Scientist: Which surface of the target does this binder cover? The target is the phage tail termination protein from Rahnella, and the binder is an antibody Fv with a heavy chain (HC) and a light chain (LC).
Target sequence: MTPSMHERFKQWITESGLIAGYKLQMYQWRQLTADKGTQRYAVIQPNGGTPVRNDLGSEFYILLMIVAGQNDVEQPALDAQAIINFTQANPFDDCLGYIENMDATPTPVFTEENRMVLRLQFRIVYGE
Starting design: VH: EVQLQQSGPVLVKPGASVKISCKASGYSSLYHYIHWVRQSNGKSLEWIGRILPDSGNTSYKHNFKDKASLTVDKSSSTAYMELHSLTSEDSAVYYCARGPFDYWGQGTTLTVSS VL: QAVVTQESALTTSPGETVTLTCRSSTGAVTDGHYPNWVQEKPDHLFTGLIAGTSYRAPGVPARFSGSLIGDKAALTITGAQTEDEAIYFCALEIGDVAVFGGGTKLTVL

The two are predicted to dock like this:
């Protein structure tokens, strides 16, 4: 059984080593019961796609939400930029296919609890 | 094909400083952390710190913040760890490793002896 | 200060399944701790096996798997082989630092 594109993205980002300390979640952010306000989250969301195009593969969009701890800004912003730079330098992966980040610099938003949220959008082209 | 080649063994006196190198090849080295870890007397591993070569962003374990300084030379794909104010307790084998700890250097033996 | 604890030694036989565990003094281990498993073979040969709880590094045999079991990270070797005799370290991300366990010496007889 071939893993879904969301599982392939999860493996790819995990293997980068750039999200150490982030709780990975699929589809939606859910604050863990044990989180006292310092846990960081990386949330992988499907963000559309087309099953067929004129090119030779399927196109998928994934949103990666980086949710920082409360009042926790500097390191998560650096981590988000590191992920963008890694993607730009490594646009091909044997499992994932072609991947590009669609945003230059994400605009932060803040939760009621003062957690910074950064949204990184990726376009993936996979031809199997 | 991924290689992390470290500098050779070092013998120094207490109070000295030393700089250990780790040359990366076979991958996009700017965009992976380089971690530094030591192993004393064949015992557990102690994580010292990490550096992301692209940005120079560092993180250190608290007890190593005044002991170690991590830098990179982007043009040569070489990471450096400088160790300060050495004592006999700093004698160990020092390793560099690529995040997420998948590839390791061969180790650099540091001996601090009077 | 966080302490990461592993079994000091385990013994198994070829073909058997063995599970190594990794516990944190700070509480239950989750995938947010980014559990990594590293193998040390003779002559200080270190190789990463598992990243981020369950993701096998490229080239690592399928008999190695990672998971969370209860409050711990776990490395399972399904059908152990004699070449799996080694020391196995786990590392957990706690805050912005990594903390290694004491290592488990696996003997395969």

Colleague: It covers two helices and the loop and strands beside them. HC lies mostly over the target's Asn85, Phe86 and Ala89 on one helix and reaches Leu18 in the loop. LC covers the end of the other helix, around Thr14, and pairs acidic residues with the target's Lys23 and Arg40. Numbers run sequentially along each chain. Structures and outcomes alike are computed, by a model that scores predicted interfaces; nothing here is measured.

Scientist: The first trial pairs two LC edits: glycine 32 to arginine in CDR-L1 and aspartate 96 to glutamate in CDR-L3. Gly32 lightly contacts the target's Gly21, Tyr22, Lys23 and Gln39, and Asp96 forms a salt bridge with its Arg40. Does the pair compromise recognition of the target?

Colleague: Yes, predicted recognition is badly compromised, so the starting design remains the current lead. The model finds no binding pose it trusts. Arginine may be too bulky there, and it brings positive charge near the target's Lys23, but the pair can't be separated.

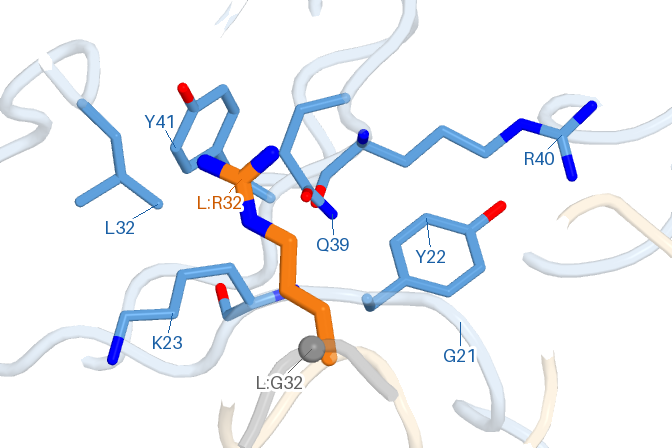
LC glycine 32 to arginine, laid onto the earlier design's pose, near the target's Gly21, Lys23 and Arg40; old side chain gray, new one orange, target residues blue. Dashes in these pictures mark polar contacts in a single prediction; some don't hold up in repeat predictions, and the text doesn't count them.

Scientist: Next, LC tyrosine 34 to glycine, in CDR-L1. The tyrosine hydrogen-bonds to the backbone of the target's Thr14 and rests against Thr14, Ile19 and Ala20. Gain, loss or no change?

Colleague: A clear gain in predicted binding, and this becomes the current lead. Gly34 itself has no steady contact. Elsewhere, the backbones of LC Gly32 and the target's Gly21 now hydrogen-bond, and LC Tyr55 shifts from the target's Thr14 toward Glu15. Perhaps removing a bulky ring lets the neighbours settle better, though the contacts don't fully explain the gain.

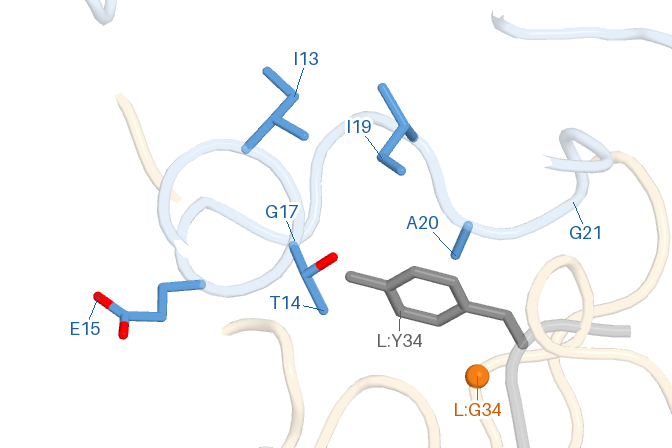
LC tyrosine 34 to glycine, with the target's Thr14, Ile19, Ala20 and Gly21.

Scientist: Now LC tyrosine 55 to isoleucine, in CDR-L2. In the current lead, Tyr55 lies against the target's Gln11 and Glu15 and hydrogen-bonds to Glu15. What verdict would you give this edit?

Colleague: Unfavourable; predicted binding goes down sharply, and the current lead stays. No reliable pose emerges. Isoleucine is greasy and has no hydroxyl, so it probably can't replace the tyrosine's polar contact with the target's Glu15.

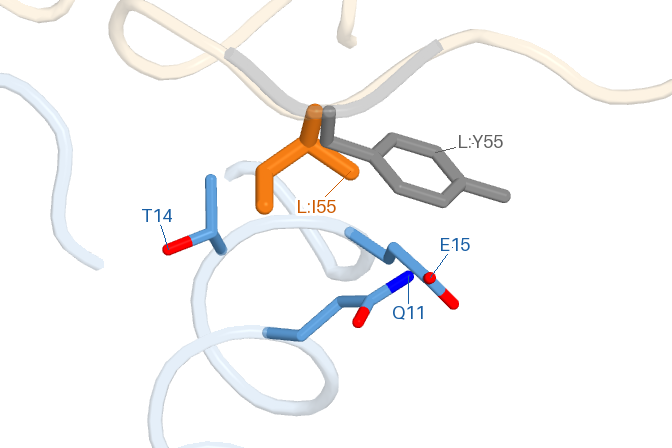
LC tyrosine 55 to isoleucine, laid onto the earlier design's pose, with the target's Gln11, Thr14 and Glu15.

Scientist: Two CDR-H1 edits come together: HC histidine 32 to phenylalanine and HC tyrosine 33 to valine. His32 sits against the target's Phe86, Tyr33 against its Leu18. True or false: relative to the current lead, the pair would favor binding.

Colleague: False; it is predicted to disfavor binding, by a large margin. The current lead is kept, because the model can't place the variant with confidence. Valine is much smaller than tyrosine and may leave the target's Leu18 poorly covered, but the phenylalanine could share the blame.

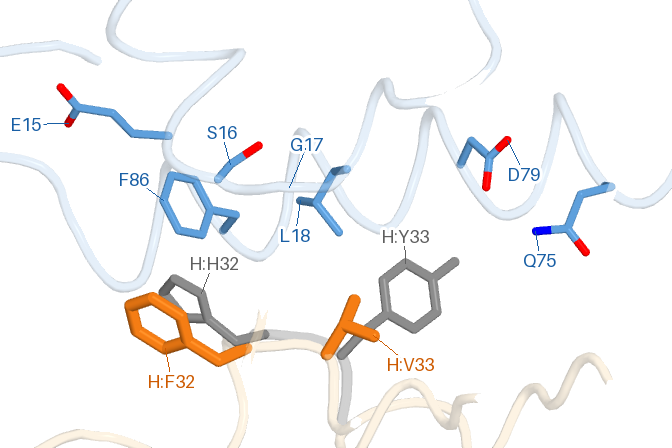
HC histidine 32 to phenylalanine and tyrosine 33 to valine, laid onto the earlier design's pose, with the target's Leu18, Gln75 and Phe86.

Scientist: LC glycine 95 to arginine, in CDR-L3, comes alone. The glycine makes only slight contact with the target's Ala20, Gly21 and Arg40. A help, a hindrance, or neither?

Colleague: A hindrance, and a large one by prediction; the current lead is unchanged. The binder moves to a different pose, where the backbone of Arg95 hydrogen-bonds to the target's Asp94. A long, charged side chain may not fit the original arrangement as it stands.

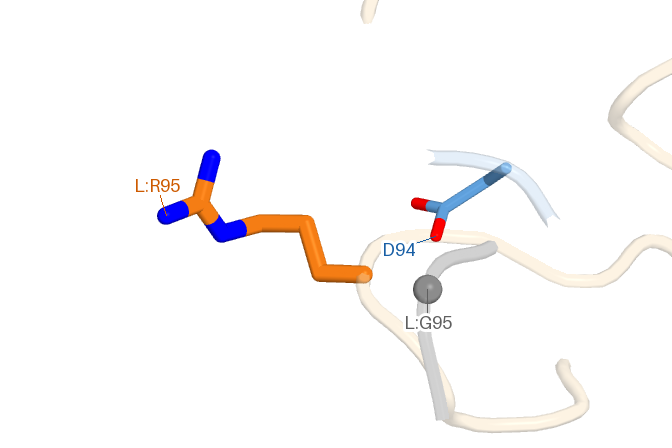
LC glycine 95 to arginine, with the old binder laid onto the new pose, near the target's Asp94.

Scientist: Another pair: HC proline 100 to glycine in CDR-H3, and LC glycine 32 to tyrosine. Pro100 lightly contacts the target's Thr14, Glu15 and Gly17; Gly32 has that backbone hydrogen bond with Gly21. How is binding affected?

Colleague: Negatively, and strongly so in the prediction. The current lead holds, since no dependable pose is found. Bulk at LC 32 is a plausible cause, but this trial can't separate it from the loss of HC Pro100.

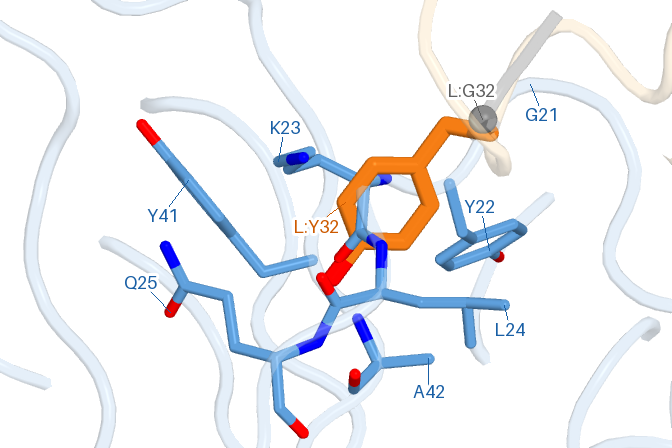
LC glycine 32 to tyrosine, laid onto the earlier design's pose, with the target's Gly21, Tyr22 and Lys23.

Scientist: Then take LC glycine 32 to phenylalanine by itself, with the same backbone hydrogen bond to the target's Gly21 at stake. Does it compromise recognition?

Colleague: Yes, predicted recognition is severely compromised, and the current lead stays put. Again the model settles on nothing it trusts. With no second edit to blame, the likely problem is size: a large ring where the interface has room for glycine.

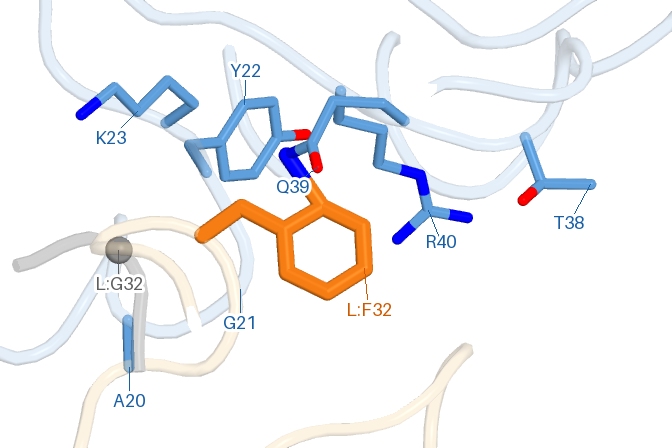
LC glycine 32 to phenylalanine, with the target's Gly21, Lys23 and Arg40.

Scientist: LC alanine 51 to valine is a framework edit beside CDR-L2. Ala51 only grazes the target's Thr14. Gain, loss or no change?

Colleague: A loss, and a large one in the model; the current lead remains. The pose is no longer trustworthy. Valine is slightly bulkier, which may matter in a tight spot, but so light a contact doesn't really explain so big a drop.

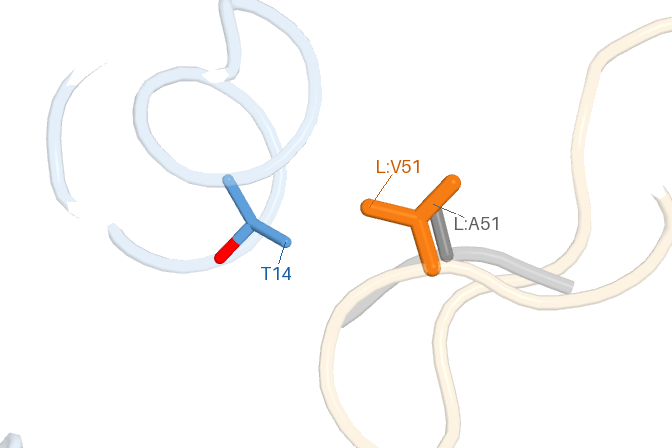
LC alanine 51 to valine, laid onto the earlier design's pose, with the target's Thr14.

Scientist: Here LC glycine 95 to arginine returns, joined by HC serine 55 to leucine in CDR-H2. Ser55 has no steady contact, and Gly95 still touches the target's Ala20, Gly21 and Arg40 only lightly. What verdict would you give the pair?

Colleague: Favourable; predicted binding goes up clearly, and the pair becomes the current lead. HC Leu55 covers the target's Leu78, Gln81 and Ala82. LC Arg95 forms a salt bridge with the target's Asp72, hydrogen-bonds to the backbone of Thr38 and lies along Arg40 despite the like charge. HC Asn57 loses its hydrogen bond to the target's Gln75. Arginine alone fails on the same background, so the leucine's greasy contact may help hold the pose, though leucine alone is untested.

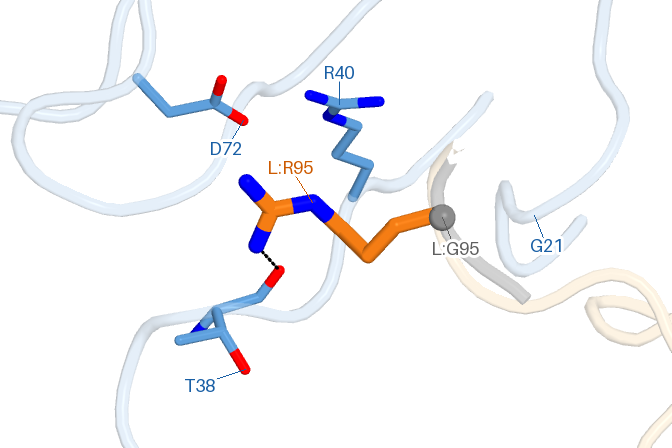
LC glycine 95 to arginine, with the target's Gly21, Thr38, Arg40 and Asp72.

Scientist: HC tyrosine 31 to aspartate, in CDR-H1. The tyrosine rests on the target's Asn85, Phe86 and Ala89. True or false: this edit would favor binding over the current lead.

Colleague: False; the prediction is a large loss, and the current lead stands. No convincing pose survives. A small, charged side chain is probably a poor substitute for an aromatic ring against the target's Phe86 and Ala89.

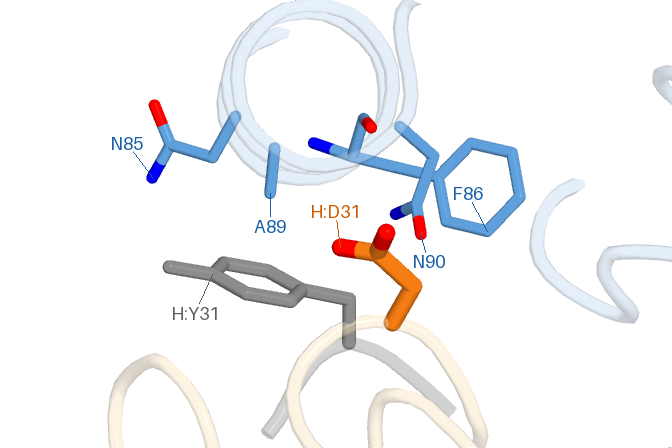
HC tyrosine 31 to aspartate, laid onto the earlier design's pose, with the target's Asn85, Phe86 and Ala89.

Scientist: What about HC tyrosine 31 to histidine, together with HC leucine 52 to isoleucine in CDR-H2? Tyr31 has the same three neighbours, and Leu52 sits against the target's Leu18. A help, a hindrance, or neither?

Colleague: A hindrance, by a plain rather than large margin in the prediction, so the current lead is retained. His31 keeps all three neighbours, but Ile52 has only slight contact with the target's Leu18, and LC Arg95 no longer lies against Arg40. The weaker greasy contact at Leu18 may contribute; the two edits aren't separated.

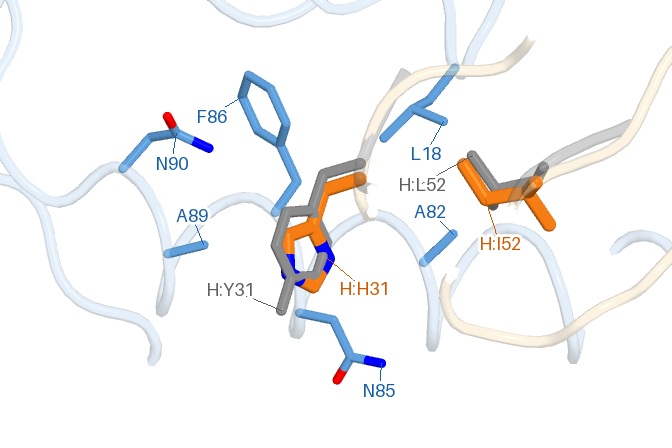
HC tyrosine 31 to histidine and leucine 52 to isoleucine, with the target's Leu18, Asn85, Phe86 and Ala89.

Scientist: LC aspartate 31 to asparagine, in CDR-L1, touches the salt bridge with the target's Lys23. How is binding affected?

Colleague: Negatively, with a large predicted drop; the current lead carries on. The model offers no pose worth relying on. Asparagine is close in size but neutral, so the likely cost is the charge pairing with the target's Lys23.

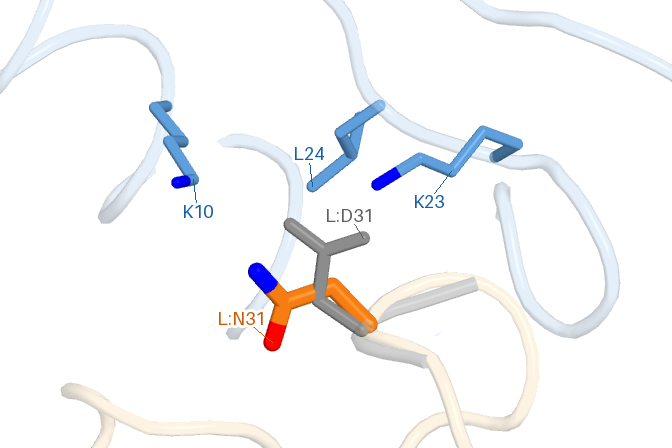
LC aspartate 31 to asparagine, laid onto the earlier design's pose, with the target's Lys10, Lys23 and Leu24.

Scientist: HC tyrosine 33 to aspartate, with the tyrosine covering the target's Leu18. Does it compromise recognition?

Colleague: Yes, predicted recognition is heavily compromised, and the current lead is untouched. The pose falls apart as far as the model can tell. Aspartate puts charge, and no ring, beside a greasy leucine.

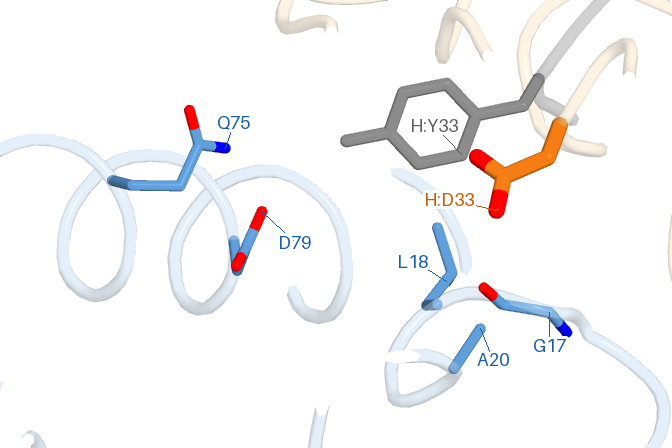
HC tyrosine 33 to aspartate, with the target's Leu18, Gln75 and Asp79.

Scientist: Two CDR-H3 and CDR-L3 edits: HC aspartate 102 to tyrosine and LC glutamate 93 to glutamine. Asp102 has no steady contact; Glu93 sits against the target's Ala20. Gain, loss or no change?

Colleague: A clear predicted gain, and the pair becomes the current lead. HC Tyr102 lies against the target's Glu15 and hydrogen-bonds to it, while LC Gln93 touches both Ala20 and Gly21. LC Asp96 is also no longer crowded by the target's like-charged Asp79. Swapping an acid for a tyrosine near Glu15 plausibly helps, but the credit stays shared.

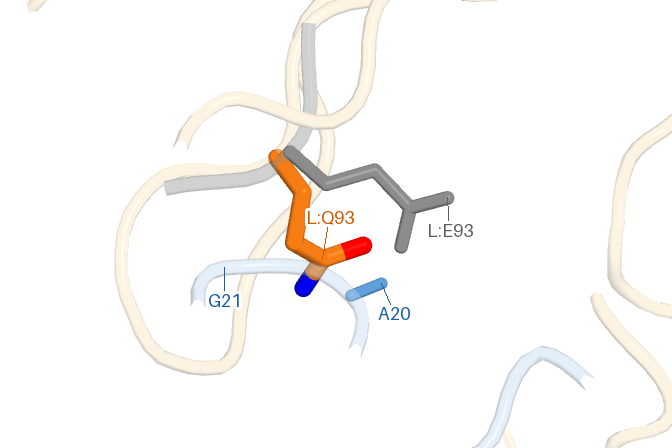
LC glutamate 93 to glutamine, with the target's Ala20 and Gly21.

Scientist: HC aspartate 54 to alanine in CDR-H2, with LC glycine 52 to serine in CDR-L2. Asp54 hydrogen-bonds to the target's Asn85 and rests against it; Gly52 brushes Thr14. What verdict?

Colleague: Unfavourable; predicted binding goes down steeply, and the current lead is kept. No pose earns confidence. Alanine can't make the side-chain hydrogen bond to the target's Asn85, a likely part of the loss, though the serine may matter too.

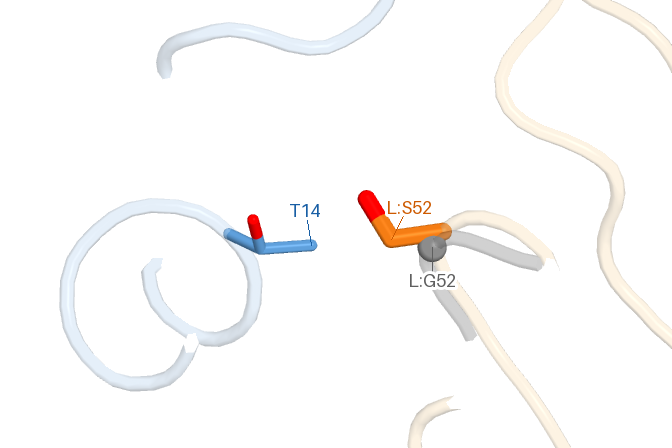
LC glycine 52 to serine, laid onto the earlier design's pose, with the target's Thr14.

Scientist: So which design is best overall, and how does it differ from the start?

Colleague: The lead from the HC Tyr102 and LC Gln93 trial. It carries HC Leu55 and Tyr102 with LC Gly34, Gln93 and Arg95. It is predicted to bind far better than the start, with a confident modelled interface.
Best design: VH: EVQLQQSGPVLVKPGASVKISCKASGYSSLYHYIHWVRQSNGKSLEWIGRILPDLGNTSYKHNFKDKASLTVDKSSSTAYMELHSLTSEDSAVYYCARGPFYYWGQGTTLTVSS VL: QAVVTQESALTTSPGETVTLTCRSSTGAVTDGHGPNWVQEKPDHLFTGLIAGTSYRAPGVPARFSGSLIGDKAALTITGAQTEDEAIYFCALQIRDVAVFGGGTKLTVL

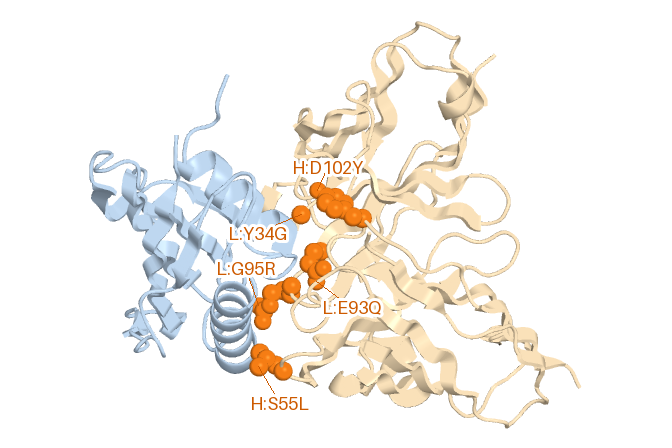
The whole final complex, target pale blue and binder pale orange, with side chains that differ from the start as orange spheres.

Scientist: What does this target want from a binder?

Colleague: On HC, the predictions favor tyrosine at 31 over the target's Phe86 and Ala89, and tyrosine at 33 over Leu18. Aspartate fails at both. They also favor keeping Leu52 on Leu18 and Asp54 on Asn85, though those two were only tested in pairs. Leucine at 55 suits the patch around the target's Leu78 and Ala82, and tyrosine at 102 suits Glu15, each with credit shared.

On LC, they favor aspartate at 31 for the target's Lys23, and tyrosine at 55 near Gln11 and Glu15. Asp96 pairs with Arg40, but its only replacement came alongside another edit. Keep 32 as glycine: arginine, tyrosine and phenylalanine all lose there, and phenylalanine does so alone. Glycine also beats tyrosine at 34, and alanine beats valine at 51. Arginine at 95 reaches the target's Asp72, but is favored only alongside HC Leu55.

So the predictions favor rings and greasy side chains over the target's greasy patches, acids facing its Lys23 and Arg40, and little bulk where LC runs close. Whether any of these designs really binds is unknown.